Target, a thiol-disulfide isomerase/thioredoxin from Micrococcaceae: MTELSPVPAGHGDPLRAAAVVLVTSRECSACRAAKPLVADVAAEFGVEAREARIEDHPELGPRMGAEIPVLVIDGVPRDFWVIDPARFRRLMAERAA

Starting design, an 80-residue minibinder: SRRFQRKMKKLIAKVKSPEAKKAMEKFVKLRVRLFGIGDENMTVEEKAEFHALTHKVADLLGKEDPALYREFWAIVFEPN

Predicted complex (target, then binder):
């Protein structure tokens, strides 16, 4: 089972650090289920997926804290709270075409 | 709040699709109400309704004009 590598603190553009980025926090109960889901779908499409923790990237907290976890694809938020795997796969398929 | 609503009204005026406009107006009202009470006070049904409505708006805007879609998310994720 693939885990998400974290985006290092100090990265200047964490939402674009990989094709797929999941924005998380330590106090996020929904993030526990979202991480393996995102890792699995990204692996299905052969793209890198990374975790951007708001504790490591505090500028994301005011932007996204109420919506965590946030699914980001190519720097654009596409889903939040509960990641819909069917929709995520559809977006990844559209990206690959 | 007032800034969010003002920016969203300006964006809605740029949108051509009547279906997208209606969805966006509903989204603004629901987001203001639900985020005013806090997410811990939202029911499962309210979260699901808001989540689905957000998907609908994002999909309709992306279909019409990806620039409108990006502007929508910029307003949603704007710092207070």
């Amino acid at each position: 089972m693939t885990e998400l590598s974290p985006v290092p603190a100090g990265h200047g553009d964490p939402l674009r650090a990989a094709a797929v980025v999941l924005v998380t926090s330590r106090e996020c109960s929904a993030c526990r289920a979202a991480k393996p889901l995102v890792a699995d779908v990204a692996a299905e499409f052969g793209v890198e997926a990374r975790e951007a923790r708001i504790e490591d990237h505090p500028e994301l907290g005011p932007r996204m804290g109420a919506e965590i976890p946030v699914l980001v694809i190519d720097g654009v938020p596409r889903d939040f709270w509960v990641i819909d795997p069917a929709r995520f796969r559809r977006l990844m398929a559209e990206r690959a075409a | 709040s007032r800034r969010f609503q003002r920016k969203m009204k300006k964006l809605i005026a740029k949108v051509k699709s009547p279906e997208a406009k209606k969805a966006m107006e509903k989204f603004v009202k629901l987001r203001v109400r639900l985020f005013g009470i806090g997410d811990e006070n939202m029911t499962v049904e309210e979260k699901a309704e808001f989540h689905a409505l957000t998907h609908k708006v994002a999909d309709l805007l992306g279909k019409e004009d990806p620039a409108l879609y990006r502007e929508f998310w910029a307003i949603v994720f704007e710092p207070n």

The target site includes strand residues V70, V76, P77, R78, D79 and F80, followed by W81 and V82 in a loop. Helices add P62, R63, M64, A66, E67, R87 and R90. All structures and outcomes here are computed rather than measured, with each effect found by comparing how a structure prediction model rates the interfaces. Every edit is made to the binder, on the best design so far, called the current lead.

## Round 1

Q: What happens with F to Y at position 35, in helix 2, and H to L at position 55, in helix 3?

A: Predicted affinity rises, and both edits enter the current lead. F35 rested against target A66 and E67; Y35 leaves A66 but adds a hydrogen bond to E67. L55 gives up the histidine's hydrogen bond to target D79 while still packing against D79 and R87. Neither edit can be credited alone.

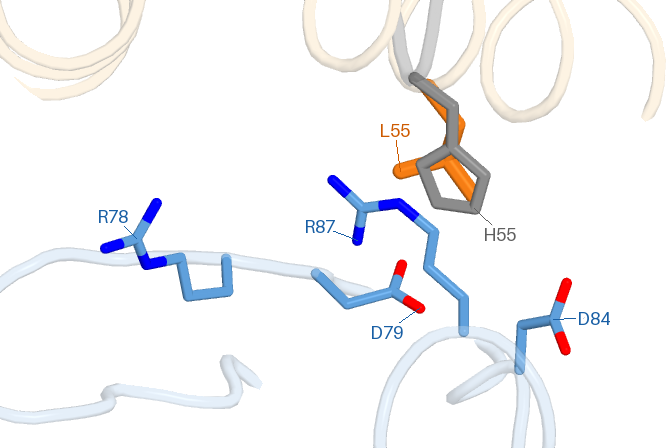
H to L at position 55, with the old side chain gray, the new one orange, and target R78, D79, D84 and R87 blue. Throughout, dashed lines are the polar contacts of just the one model drawn; the text follows the consensus of the predictions, so the two can differ.

## Round 2

Q: How does the binder fare with L to N at position 55 and F to M at position 77, in helix 4?

A: It scores below the current lead. L55 lay against target D79 and R87, while F77 covered target M64, E67, V70 and P77 and hydrogen-bonded to R63 through its backbone. The variant cannot be placed reliably, so poorer nonpolar packing is only a possible cause.

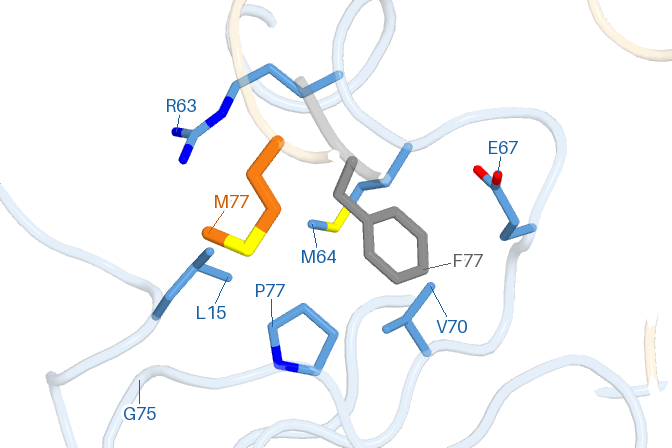
F to M at position 77, with target R63, M64, E67, V70 and P77.

## Round 3

Q: In helix 4, what follows from Y to E at position 69 with W to R at position 73?

A: Computed binding goes down sharply, and the pair is dropped. Y69 hydrogen-bonded to target R78. W73 spanned target P77, R78 and F80 and bonded to the P77 backbone. No dependable pose emerges, and this round alone cannot divide the blame.

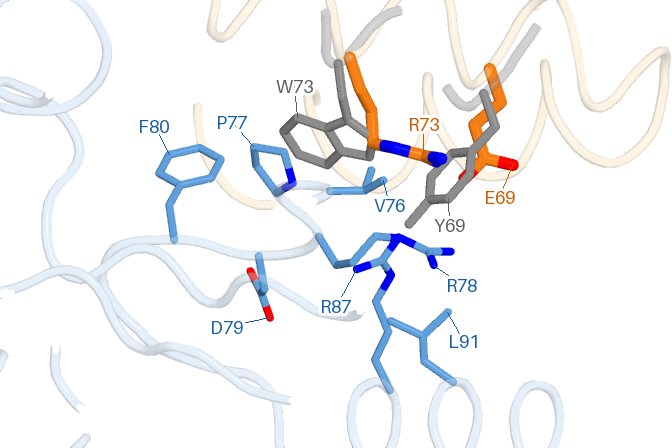
W to R at position 73 and Y to E at position 69, with target P77, R78 and F80.

## Round 4

Q: What is the effect of H to F at position 51, in helix 3?

A: The predicted effect is strongly negative. H51 hydrogen-bonds to target D79 and the backbone of F80 and V82, and lies against F80 and W81. The variant's placement is uncertain, but phenylalanine offers a ring without polar atoms, which suggests that those bonds matter.

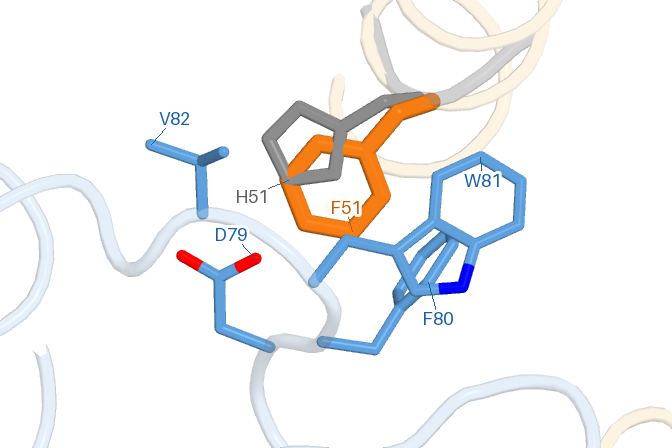
H to F at position 51, laid onto the earlier design's pose, with target D79, F80, W81 and V82.

## Round 5

Q: What about H to Q at position 51?

A: This edit is predicted to weaken binding, so H51 stays. Glutamine can form hydrogen bonds, perhaps why it costs less than phenylalanine, but it may not match histidine's geometry at target D79 and the nearby backbone. There is no trustworthy pose to confirm this.

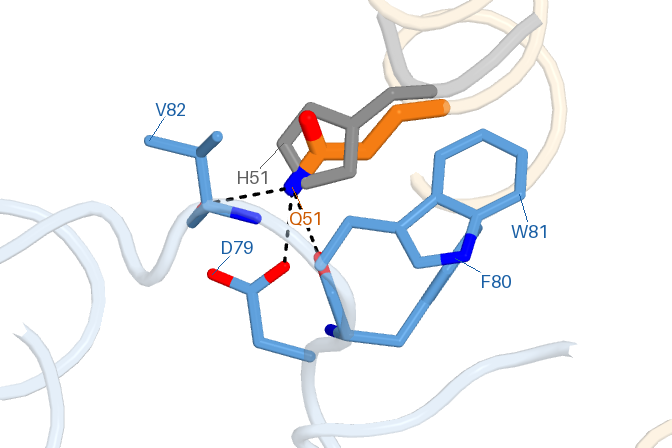
H to Q at position 51, with target D79, F80, W81 and V82.

## Round 6

Q: How does H to Q at position 51 do alongside A to S at position 52?

A: Predicted affinity falls relative to the current lead. A52 had no consistent contact with the target, and the new complex is poorly defined. Serine shows no sign of making up for the loss of histidine at target D79, F80 and V82.

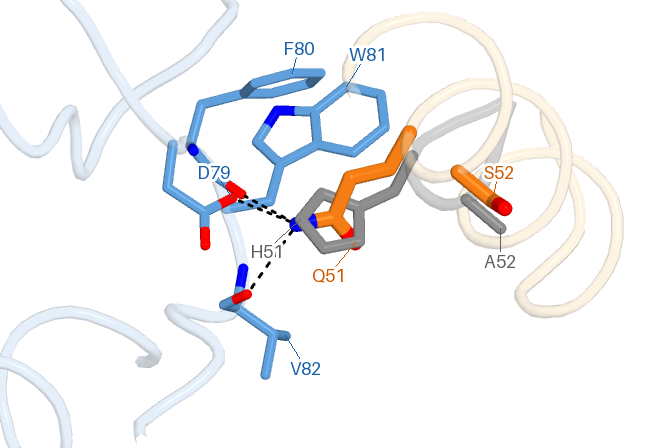
H to Q at position 51 and A to S at position 52, with target D79 through V82.

## Round 7

Q: What does W to H at position 73 do?

A: Computed binding goes down steeply, and W73 stays. The model settles on no clear arrangement. Histidine retains a ring NH but is probably too small to cover target P77, R78 and F80 while reaching the P77 backbone. A need for tryptophan's broad ring would also fit round 3.

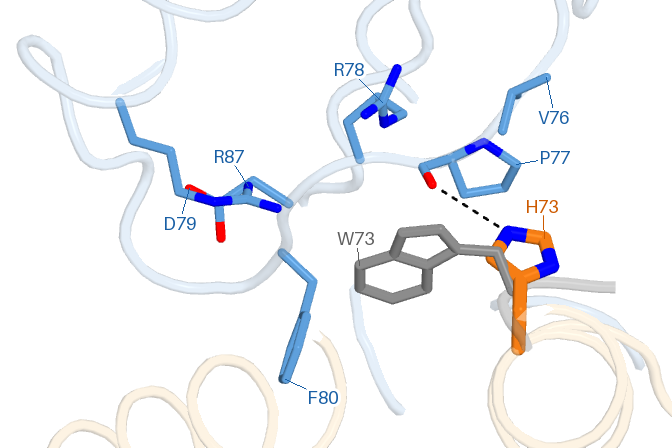
W to H at position 73, with target V76, P77, R78 and F80.

## Round 8

Q: Where does R to W at position 70, in helix 4, leave the design?

A: It scores below the current lead, which keeps R70. Both side chains lean on target V76, and the large ring finds no additional partner. The contacts do not explain the decline.

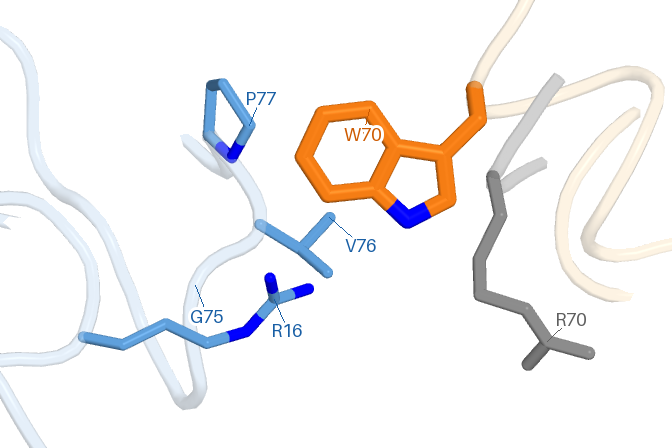
R to W at position 70, with target R16, G75, V76 and P77.

## Round 9

Q: What comes of H to R at position 51 with L to N at position 55?

A: The predicted effect is negative, and neither is kept. R51 forms a salt bridge with target D79 and preserves the bonds to the F80 and V82 backbone, though its packing shifts from W81 to V82. N55 trades packing on target D79 for a hydrogen bond, and binder F77 loses target V70. Either edit could be responsible.

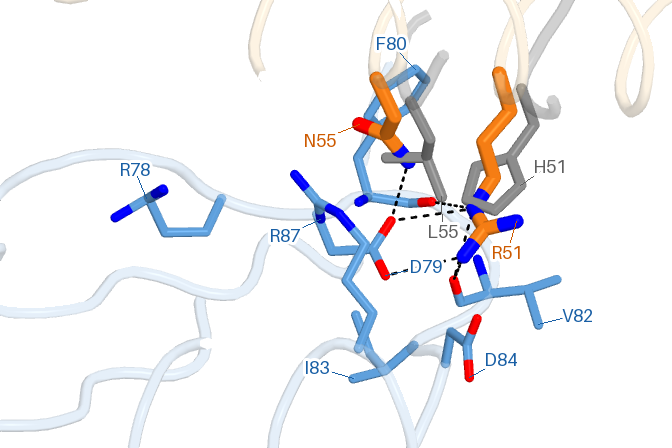
H to R at position 51 and L to N at position 55, with target D79, F80, V82 and R87.

## Round 10

Q: What happens with F to S at position 50, in helix 3, and Y to E at position 69?

A: Predicted affinity rises greatly, and both edits join the current lead. E69 replaces tyrosine's hydrogen bond and packing at target R78 with a salt bridge. S50 gives up the phenylalanine's contacts with target F80 and W81. Elsewhere, binder P79 gains target P62, and binder Y35 loses its bond to target E67. The new charge pair is a plausible cause, though neither edit is tested alone.

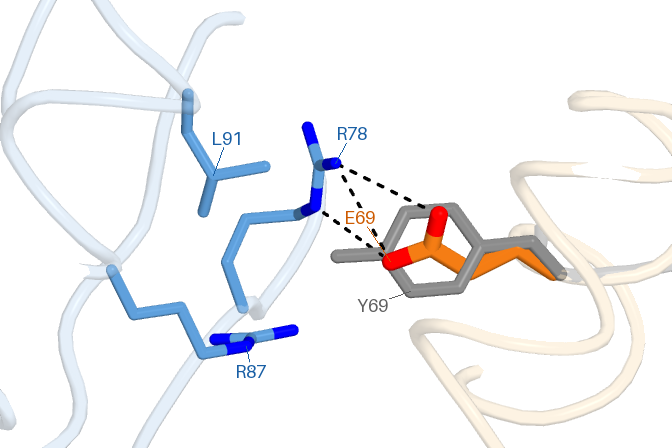
Y to E at position 69, with target R78, R87 and L91.

## Round 11

Q: How do K to H at position 7, in helix 1, and E to P at position 40, in a loop, affect the design?

A: Computed binding is essentially unchanged, and the current lead stands. Neither position engages the target steadily before or after, which probably explains the tolerance.

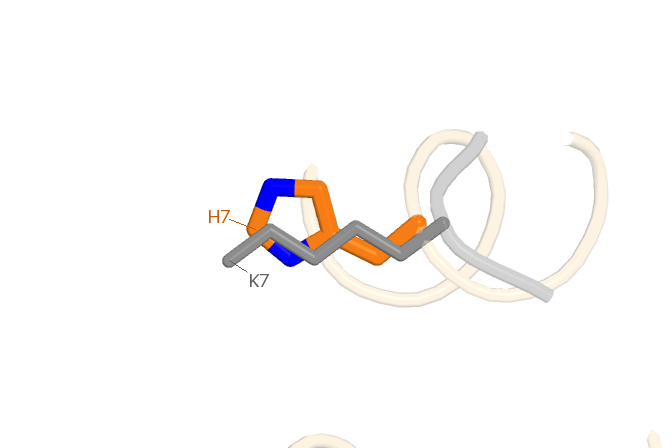
K to H at position 7, with no target residue near enough to draw.

## Round 12

Q: What results from A to Q at position 58, in helix 3, with E to Q at position 69?

A: The variant scores far below the current lead. A58 only grazed target R87, and Q58 hydrogen-bonds to target R78, but neutral Q69 loses the R78 salt bridge. Binder D59 also loses target R90, and binder W73 loses target R78. New contacts from binder R31 to target E67 and binder F77 to target R63 do not compensate. This fits a preference for an acid at position 69, without isolating it.

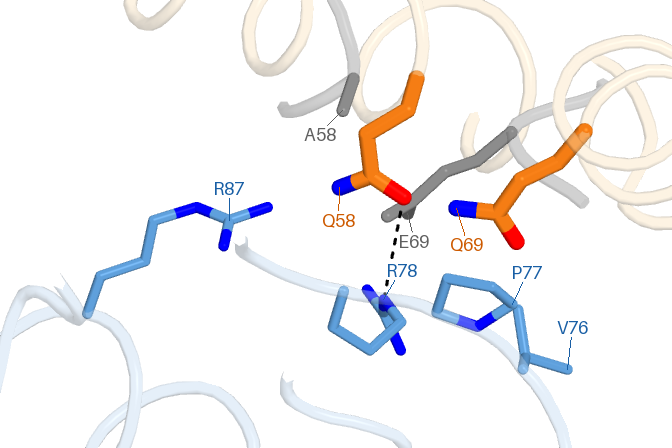
E to Q at position 69 and A to Q at position 58, with target V76, P77, R78 and R87.

## Round 13

Q: What is the effect of D to T at position 59, in helix 3?

A: Predicted affinity falls, so D59 stays. Aspartate forms salt bridges with target R87 and R90, whereas threonine only hydrogen-bonds to R87. Binder W73 gains target V76, but the missing negative charge beside these arginines likely matters more.

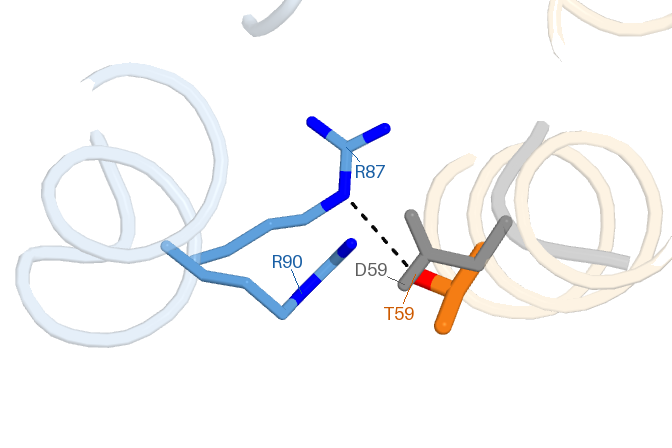
D to T at position 59, with target R87 and R90.

## Round 14

Q: How does L to Q at position 55 fare?

A: It is predicted to weaken binding greatly, and L55 stays. Q55 still meets target R87 but exchanges packing on D79 for a hydrogen bond. The loss comes despite added contacts from binder W73 to target V76 and binder F77 to target R63. Leucine may fit the space better, and a partly buried amide may not repay the cost of shedding water.

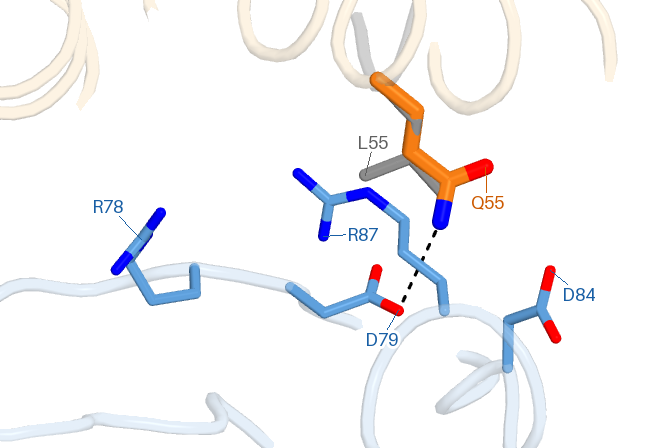
L to Q at position 55, with target R78, D79, D84 and R87.

## Round 15

Q: What follows from L to S at position 55 with D to Y at position 59?

A: Computed binding goes far down, and both are discarded. Small S55 only brushes target D79, where leucine packed against D79 and R87. Y59 loses the salt bridges and hardly reaches target R90, while binder P79 leaves target P62. Lost packing and lost charge probably both contribute.

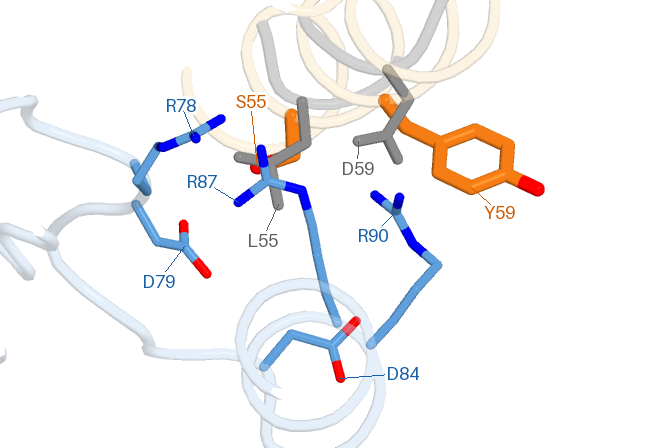
L to S at position 55 and D to Y at position 59, with target D79, R87 and R90.

## Round 16

Q: What about L to N at position 55 with R to E at position 70?

A: This pair scores below the current lead. E70 sits against target V76 as arginine did. N55 keeps target R87 but bonds to D79 instead of packing on it. The parallel with round 14 points toward position 55, though the charge reversal may also matter.

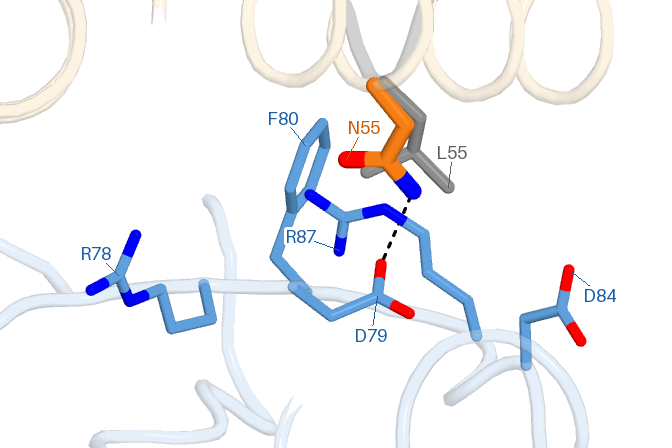
L to N at position 55, with target R78, D79, F80 and R87.

## Round 17

Q: In helix 3, what do K to V at position 47 and D to P at position 59 do?

A: The predicted effect is heavily negative, and neither is kept. K47 lay along target W81, and D59 paired with target R87 and R90. Proline removes that charge and may distort the helix, but without a reliable pose the cause stays uncertain.

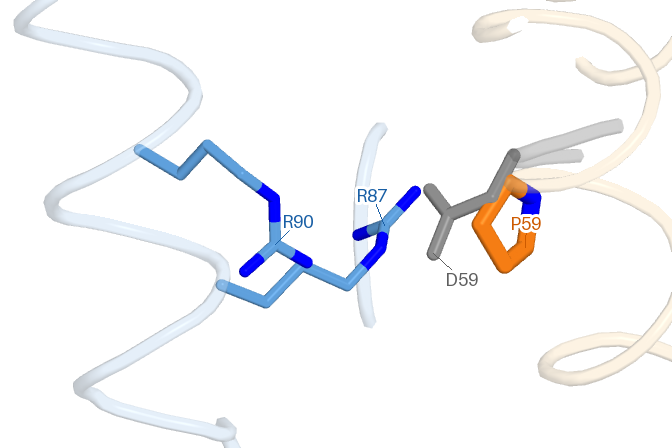
D to P at position 59, with target R87 and R90.

## Round 18

Q: What happens with H to R at position 51 and E to D at position 69?

A: Predicted affinity holds about level, and the current lead is retained. R51 forms a salt bridge with target D79 while keeping the backbone bonds to F80 and V82 and the packing on F80 and W81. D69 still pairs with target R78. Binder W73 gains target V76 but loses its bond to the P77 backbone. Both replacements seem to preserve the essential chemistry.

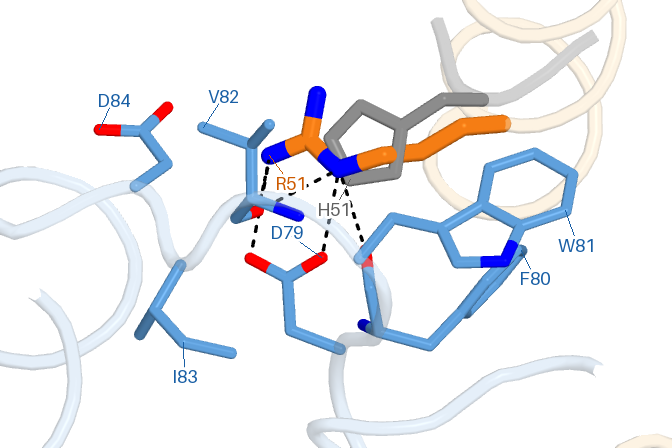
H to R at position 51, with target D79, F80, W81 and V82.

## Round 19

Q: What does D to V at position 39, in a loop, do?

A: It is predicted to strengthen binding and joins the current lead. D39 scarcely met target A66, whereas V39 packs against it, plausibly because a nonpolar side chain suits alanine's methyl group. Binder Y35 also regains its hydrogen bond to target E67, and binder W73 adds target V76.

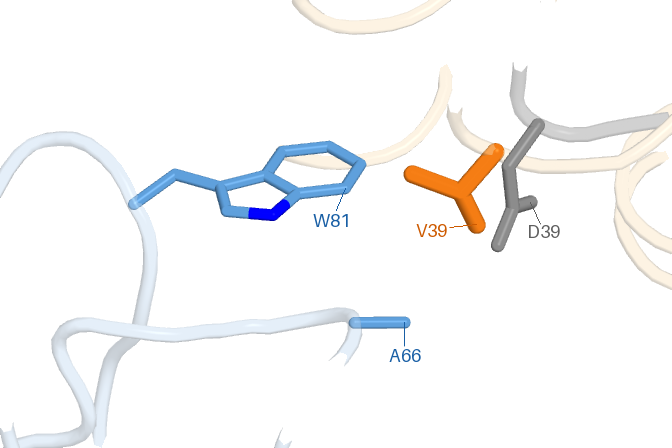
D to V at position 39, with target A66 and W81.

## What the target wants

The best design comes from round 19 and scores far above the start. It carries Y35, V39, S50, L55 and E69, and its interface is predicted with confidence.

Final design: SRRFQRKMKKLIAKVKSPEAKKAMEKFVKLRVRLYGIGVENMTVEEKAESHALTLKVADLLGKEDPALEREFWAIVFEPN

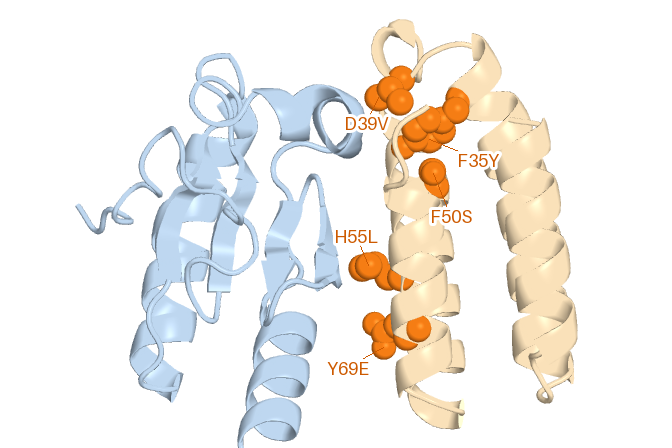
The whole final complex, with the target pale blue, the binder pale orange, and side chains that differ from the start as orange spheres.

The predictions favor a hydrogen-bond donor at binder position 51 that reaches target D79 and the F80 and V82 backbone. Histidine serves, and arginine is tolerated in one pairing. They favor tryptophan at 73 across target V76, P77, R78 and F80, and leucine at 55 against target D79 and R87, even though those neighbors are charged. Acids are preferred at 59, facing target R87 and R90, and, judging from paired edits, at 69, facing target R78.

Around these positions, the predictions favor valine at 39 beside target A66. The modelled interface also uses binder F77 on target M64, E67, V70 and P77, binder Y35 on target E67, and binder K47 and T54 on target W81 and F80 respectively, though none of these is tested alone.

The predictions disfavor phenylalanine or glutamine at 51, a smaller ring at 73, tryptophan at 70, and removing the acids that face the target's arginines. They also disfavor polar replacements at 55, even those that add a hydrogen bond.